How does a small protein grip a surface that offers so few handles? Our site, on a nuclear transport factor 2 family protein from Sphingomonas, is largely an alanine-rich helix face, bordered by phenylalanines and polar loops.

The target sequence: MTDTGDHILDRFYGALSRGDVVAVMACCTADVRVWHGFDRILQNRAAAAAGYAAFVAAFPERVVAAVDRQPTPGGCVQQFVLAVRTATGDRRAWPVCIVVRLEDGLIARLDEYVERGASFTPEGALTATCDIEPG

The starting minibinder: SDTEYELYVLKEDGTVIKLPISDDIDLSVIGDDYYGVALVIDIEYIDEILEKLAEYGISEDKVAKIPASYFQ

Predicted complex (target, then binder):
């Protein structure tokens, strides 16, 4: 696994951004588990896939920006901004941190930490340049 | 007025069906070719809806539970 342009998480979030849940799950092992801090539920593969499908359906525009990724012995930690447009046209963004374990180059575990009540409104059009730093 | 909740069904071919949940919901439209289900609902109603899904044959381990406030 490299950390330059073709990292598995770049493929994962690229697929999620375009709404391709089959491609999202192709980045994962057969027994992948996904966990979120806001509900603390450990999702199996089918539940995780359905959760991503619901996310794609609820937010017709999705952008992952400001990616900062650090390798770990078992995978990586990634910080980024998830920015979306709702069906009513509102824009929302969250800073997100994920802890990922990889097996055979695929995502075996993804733990997402996001403060759901701390969304902000990004300025301008949703682009990969959404900025979470002061300036 | 009432808590809004929705059922999202991911089919094996990758398509997504969105169903409103009500007492009269027709789960037969899900079919046999679903892969997983996401339930967007307030937590106080989740067990009732999970029981309905289980009676239809959709086990809880294939259901993502999403608090409605996350989607607002």
């Amino acid at each position: 696994m490299t950390d330059t342009g073709d990292h598995i998480l770049d493929r994962f979030y690229g697929a999620l951004s375009r709404g391709d849940v089959v491609a999202v799950m192709a980045c994962c092992t057969a027994d992948v588990r996904v966990w979120h801090g806001f509900d603390r539920i450990l999702q199996n593969r089918a539940a995780a896939a359905a959760g991503y499908a619901a996310f794609v359906a609820a937010f017709p525009e999705r952008v992952v920006a400001a990616v900062d990724r650090q390798p770990t012995p078992g995978g990586c930690v990634q910080q980024f901004v998830l920015a979306v447009r709702t069906a009513t046209g509102d824009r929302r963004a969250w800073p997100v941190c994920i802890v990922v374990r990889l097996e055979d180059g695929l995502i075996a575990r993804l733990d997402e930490y996001v403060e759901r009540g701390a969304s902000f409104t990004p300025e301008g059009a949703l682009t990969a340049t959404c900025d979470i730093e002061p300036g | 007025s009432d808590t809004e909740y929705e059922l999202y069904v991911l089919k094996e071919d990758g398509t997504v069906i969105k169903l409103p949940i009500s007492d009269d919901i027709d789960l037969s439209v899900i079919g046999d070719d679903y892969y997983g289900v996401a339930l967007v609902i307030d937590i106080e109603y989740i067990d009732e809806i999970l029981e309905k899904l289980a009676e239809y044959g959709i086990s809880e381990d294939k259901v993502a539970k999403i608090p409605a406030s996350y989607f607002q």

The binder lays its strands against that helix. Each candidate is compared with the parent, the best design so far. Every structure and effect here comes from prediction, with no binding measured.

## Leu10 and Pro67

We begin with Leu10His and Pro67Leu. The binder's Leu10 rests on the target's Ala49, Ala50 and Ala53, and Pro67 on its Phe38. The candidate ranks far lower, with no reliable placement on the target. A polar histidine may suit those methyl groups poorly, or losing proline may loosen the strand.

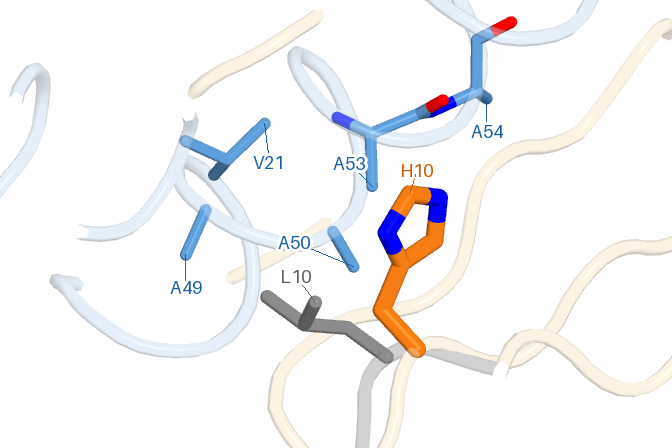
Leu10His overlaid on the parent's pose near Ala49, Ala50 and Ala53, with the old side chain gray, the new orange and the target's residues blue. Only one of the repeated predictions is pictured each time, with dashes for its possible hydrogen bonds; the text goes by what most predictions agree on, which may be fewer bonds.

## Asp61 and Gln72

Next come Asp61Leu and Gln72Leu. Asp61 makes a backbone hydrogen bond to the target's Asn44, while Gln72 grazes its Arg92. A much weaker binder is expected, and the model cannot settle on a complex. A backbone bond needs no particular side chain, but aspartate may shape the loop that presents it.

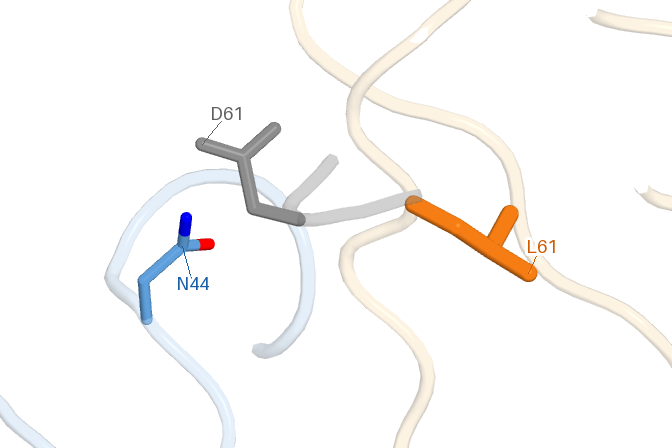
Asp61Leu overlaid on the parent's pose beside Asn44.

## Asp61 and Ala64

Asp61Ser alters the same Asn44 partner, and Ala64Gln replaces a methyl lying against the target's Ala47. This pair ranks far lower, its docking uncertain. Glutamine may be too long for that gap, or serine a poor stand-in for aspartate.

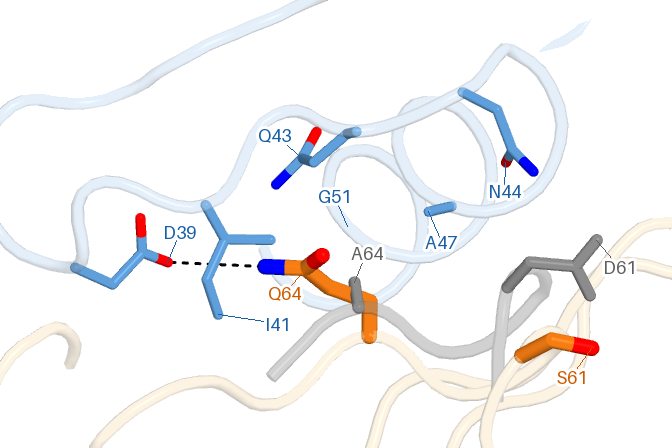
Ala64Gln and Asp61Ser with Asn44 and Ala47.

## The third strand and two loops

Here we have Ile21Leu, Tyr35Val, Ala38Ser and Ser69Ala. Tyr35 hydrogen-bonds to the target's Arg45 and covers Arg45, Ala46 and Ala49. Ala38 meets Ala50, Ser69 brushes Arg116, and Ile21 has no steady partner. The candidate ranks lower and lacks a dependable pose. Serine's hydroxyl could be unwelcome against alanine, though four substitutions leave the cause open.

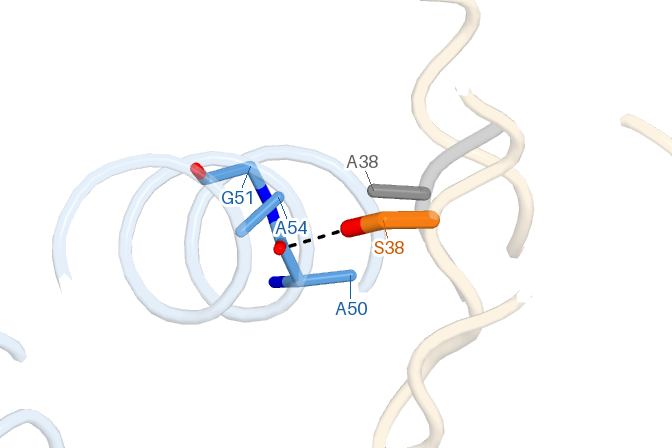
Ala38Ser near Ala50, Gly51 and Ala54.

## Tyr8, Ile43, Lys62 and Gln72

Now take Tyr8Met, Ile43Pro, Lys62Val and Gln72Leu. Tyr8 lies on the target's Ala54 and Ala57, Lys62 lies on Ala46, and Gln72 skims Arg92. Ile43 makes no lasting contact.

This candidate is expected to be a much stronger binder, and it becomes the parent. Met8 and Val62 keep their predecessors' partners, Pro43 stays clear of the target, and Leu72 gains a backbone hydrogen bond to Arg92. The binder's Ala64 picks up Ala50 as Leu10 loses it. Nonpolar methionine and valine plausibly match the alanines better, but no single substitution can claim the gain.

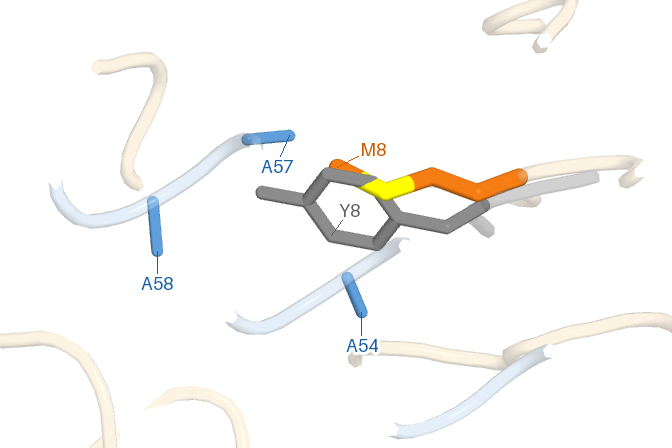
Tyr8Met with Ala54, Ala57 and Ala58.

## Ile17 and Leu50

Ile17Lys and Leu50Arg replace binder residues that have no steady contact with the target. The result ranks far lower, and no trustworthy complex emerges. Contacts cannot explain this; perhaps the new charges disturb the binder's own hydrophobic packing.

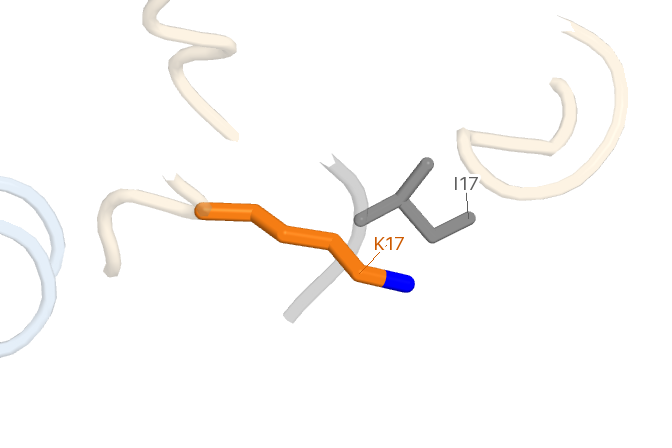
Ile17Lys overlaid on the parent's pose, with no target residue near enough to draw.

## Asp61 and Ile66

Asp61Thr revisits the link to the target's Asn44, alongside Ile66Trp, where isoleucine lightly touches Gly51 and Ala54. We get a far lower rank and an unresolved pose. Tryptophan may be too bulky so near the helix, although the loss of Asp61 is again a suspect.

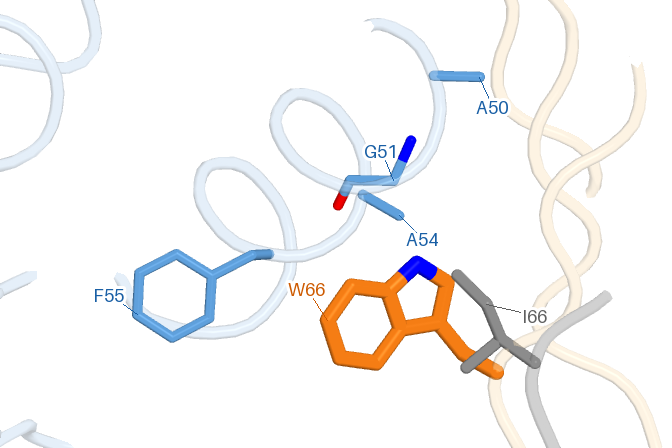
Ile66Trp near Ala50, Gly51, Ala54 and Phe55.

## Glu6 and Tyr35

Consider Glu6Tyr with Tyr35Glu. Glu6 has no regular partner, whereas Tyr35 spans the target's Arg45, Ala46 and Ala49 and hydrogen-bonds to the arginine. The candidate ranks higher and takes over as parent. Tyr6 makes no steady contact either, Glu35 only grazes those three residues, and Leu10 regains Ala50. So the ring at 35 is dispensable. The contacts hardly explain the gain, though tyrosine at 6 might stabilize its strand.

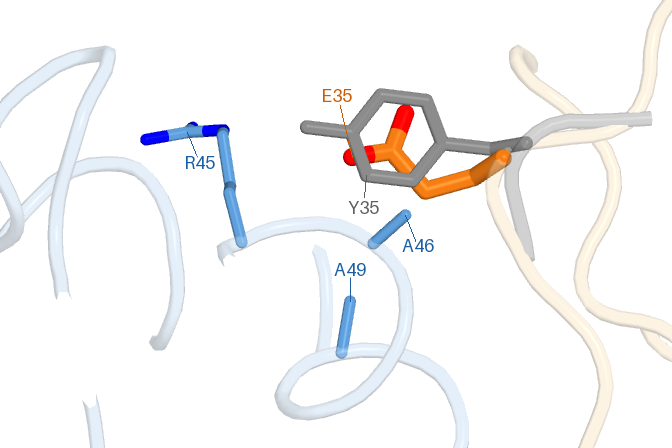
Tyr35Glu with Arg45, Ala46 and Ala49.

## Glu35, Val37, Asp61 and Phe71

This candidate carries Glu35Asp, Val37Phe, Asp61Tyr and Phe71Leu. Glu35 and Val37 touch the target only lightly, and Asp61 bonds to Asn44. Phe71 nestles among the target's Ala54, Phe55, Ala58 and Phe59. The prediction is a much weaker binder with no clear placement. Leucine may underfill that aromatic patch, but the other substitutions could matter as much.

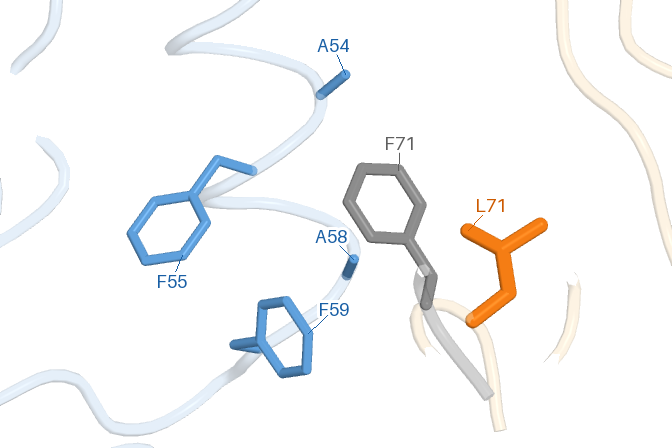
Phe71Leu with Ala54, Phe55, Ala58 and Phe59.

## Glu35, Val62, Ala64 and Leu72

We turn to Glu35Ala, Val62Lys, Ala64Asp and Leu72Ala. Glu35 skirts the target's Arg45, Ala46 and Ala49, Val62 sits on Ala46, Ala64 sits on Ala50, and Leu72's backbone bonds to Arg92. Together they rank far lower, leaving the pose in doubt. Aspartate at 64 would probably shed water against a methyl group, with no opposite charge to compensate.

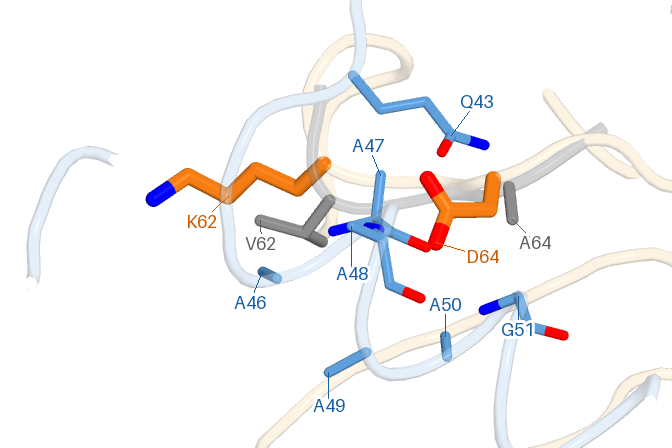
Ala64Asp and Val62Lys overlaid on the parent's pose near Ala46, Ala47 and Ala50.

## Leu10, Glu35, Val37 and Phe71

The next set is Leu10Tyr, Glu35Met, Val37Phe and Phe71Asp. Leu10 covers the target's Ala49, Ala50 and Ala53, Phe71 occupies the patch by Phe55 and Phe59, and Glu35 and Val37 make glancing contacts. A far weaker binder is expected, without a credible docking. The new rings may crowd the helix, and aspartate is a poor chemical match for phenylalanines.

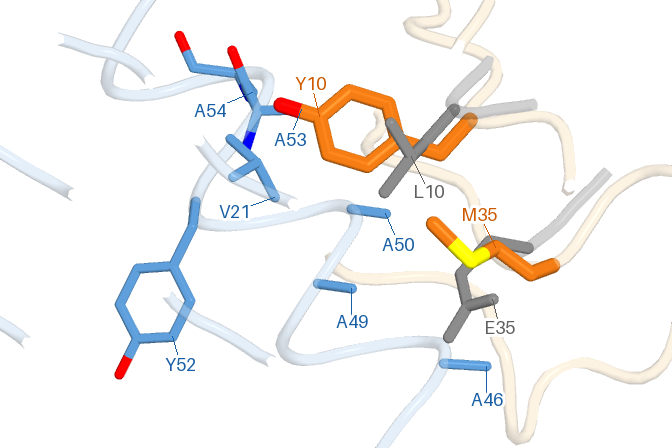
Leu10Tyr and Glu35Met overlaid on the parent's pose near Ala46, Ala49, Ala50 and Ala53.

## Ser1, Met8, Gly36 and Tyr70

Now come Ser1Gln, Met8Ala, Gly36Phe and Tyr70Asn. Ser1 has no steady partner, Met8 lies on the target's Ala54 and Ala57, and Gly36 brushes Ala46 and Ala50. Tyr70 leans on Phe38 and Arg116, with a backbone hydrogen bond to the latter.

The candidate ranks lower, and the binder shifts. Phe36 settles on Ala49, Ala50 and Ala53, while Leu10 loses the first two and Asp61 loses Asn44. Ala8 scarcely reaches the helix, Tyr6 moves onto it, and Gln1 grazes Arg92. Asn70 keeps Phe38 but trades Arg116 for a hydrogen bond to Asp39. The new contacts apparently fail to repay those given up.

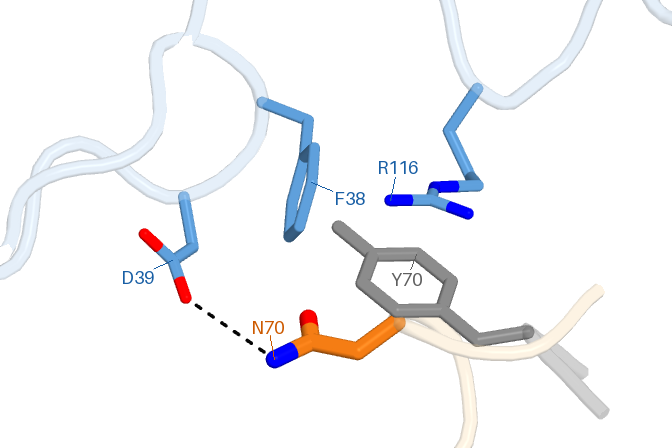
Tyr70Asn with Phe38, Asp39 and Arg116.

## Glu35 and Tyr70

Glu35Val and Tyr70His replace a light touch around the target's Ala46 and a ring against its Phe38 and Arg116. A stronger binder is expected, so this is our new parent. Val35 now packs on Ala46, and His70 preserves both partners and the backbone bond. Valine suits both a strand and a methyl neighbor, which may help. Yet it also appeared in an earlier, lower-ranked candidate, and histidine may share the credit.

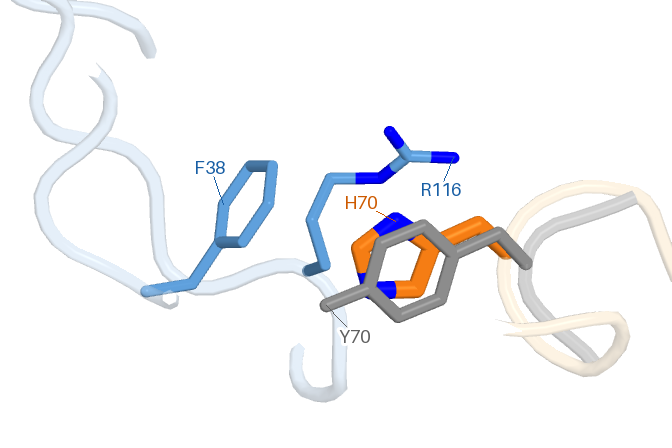
Tyr70His with Phe38 and Arg116.

## Ser1 and His70

Ser1Trp changes a terminus with no steady contact, and His70Glu changes the ring beside the target's Phe38 and Arg116. This one ranks lower. Trp1 finds no lasting partner. Glu70 forms a salt bridge with Arg116 but gives up Phe38 and the backbone bond, suggesting that an exposed charge pair is worth less here than a ring.

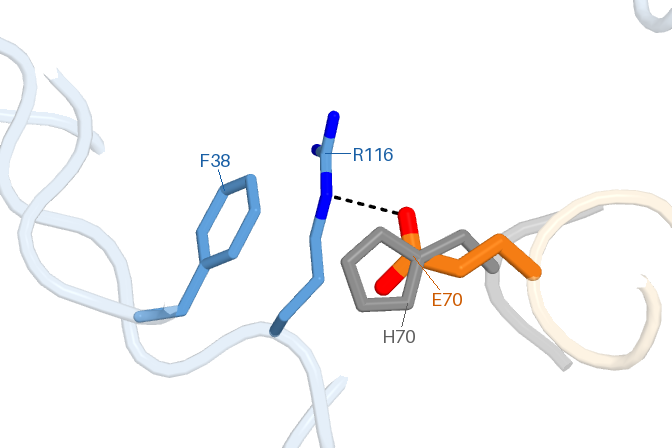
His70Glu with Phe38 and Arg116.

## Ala38 and Phe71

With Ala38Leu and Phe71Pro, we alter the methyl against the target's Ala50 and the ring beside Phe55 and Phe59. The rank falls far below the parent's, and no convincing complex forms. Leucine may push the strand away, while proline probably leaves the aromatic patch uncovered.

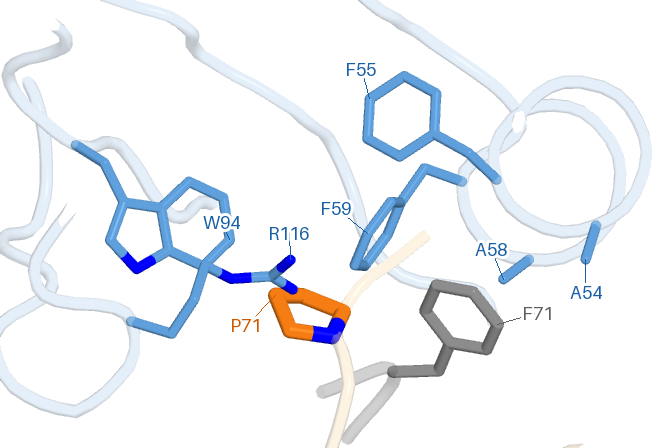
Phe71Pro overlaid on the parent's pose near Ala54, Phe55, Ala58 and Phe59.

## Ser1 and Lys65

Ser1Thr comes with Lys65His. Ser1 has no regular partner, and Lys65 just reaches the target's Asp39 and Ile41. We expect a weaker binder. Thr1 stays clear, and His65 packs on Ile41. Losing a positive charge near Asp39 might cost something, but the contacts give no clear explanation.

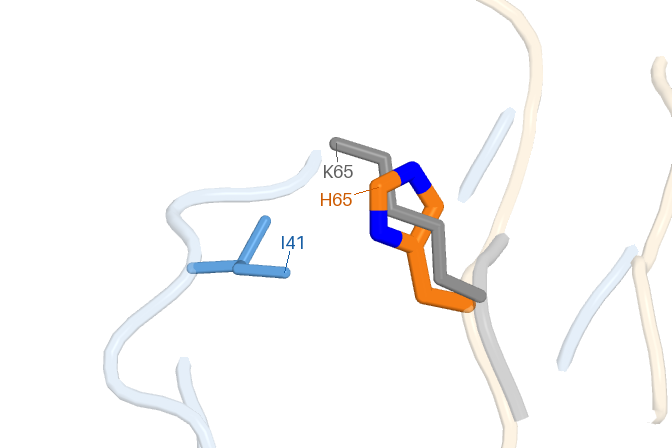
Lys65His beside Ile41.

## What the predictions favor

The best design overall is the Glu35Val and Tyr70His candidate: SDTEYYLMVLKEDGTVIKLPISDDIDLSVIGDDYVGVALVIDPEYIDEILEKLAEYGISEDVVAKIPASHFL

It ranks far above the start, with a confidently modelled interface, and carries Glu6Tyr, Tyr8Met, Tyr35Val, Ile43Pro, Lys62Val, Tyr70His and Gln72Leu.

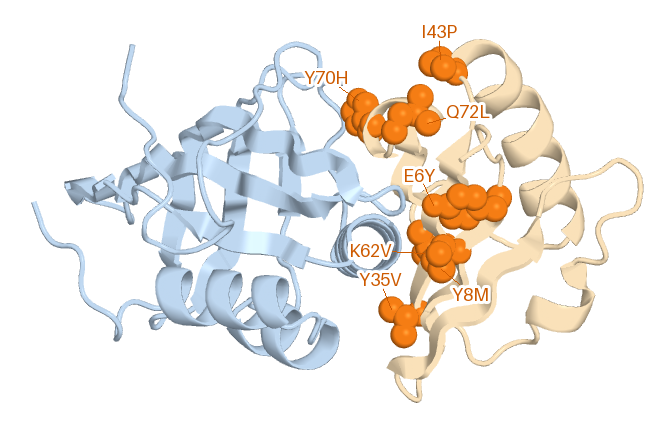
The final complex, target pale blue and binder pale orange, with side chains that differ from the start as orange spheres.

Because substitutions always come in groups, the lessons for individual positions are inferences. The predictions favor a close, nonpolar cover for the target's alanines: Met8 on Ala54 and Ala57, Leu10 on Ala49 and Ala50, and Val35 and Val62 on Ala46. The binder's Ala38 and Ala64, facing Ala50 and Ala47, seem best kept small.

Rings are favored at the site's aromatic edge, with Phe71 against Phe55 and Phe59, and His70 against Phe38 and Arg116. Asp61, with its backbone bond to Asn44, is worth keeping, since every candidate replacing it ranks far lower. The predictions argue against crowding the helix, burying charge against its alanines, trading the ring at 70 for a salt bridge, or putting charges in place of the binder's Ile17 and Leu50.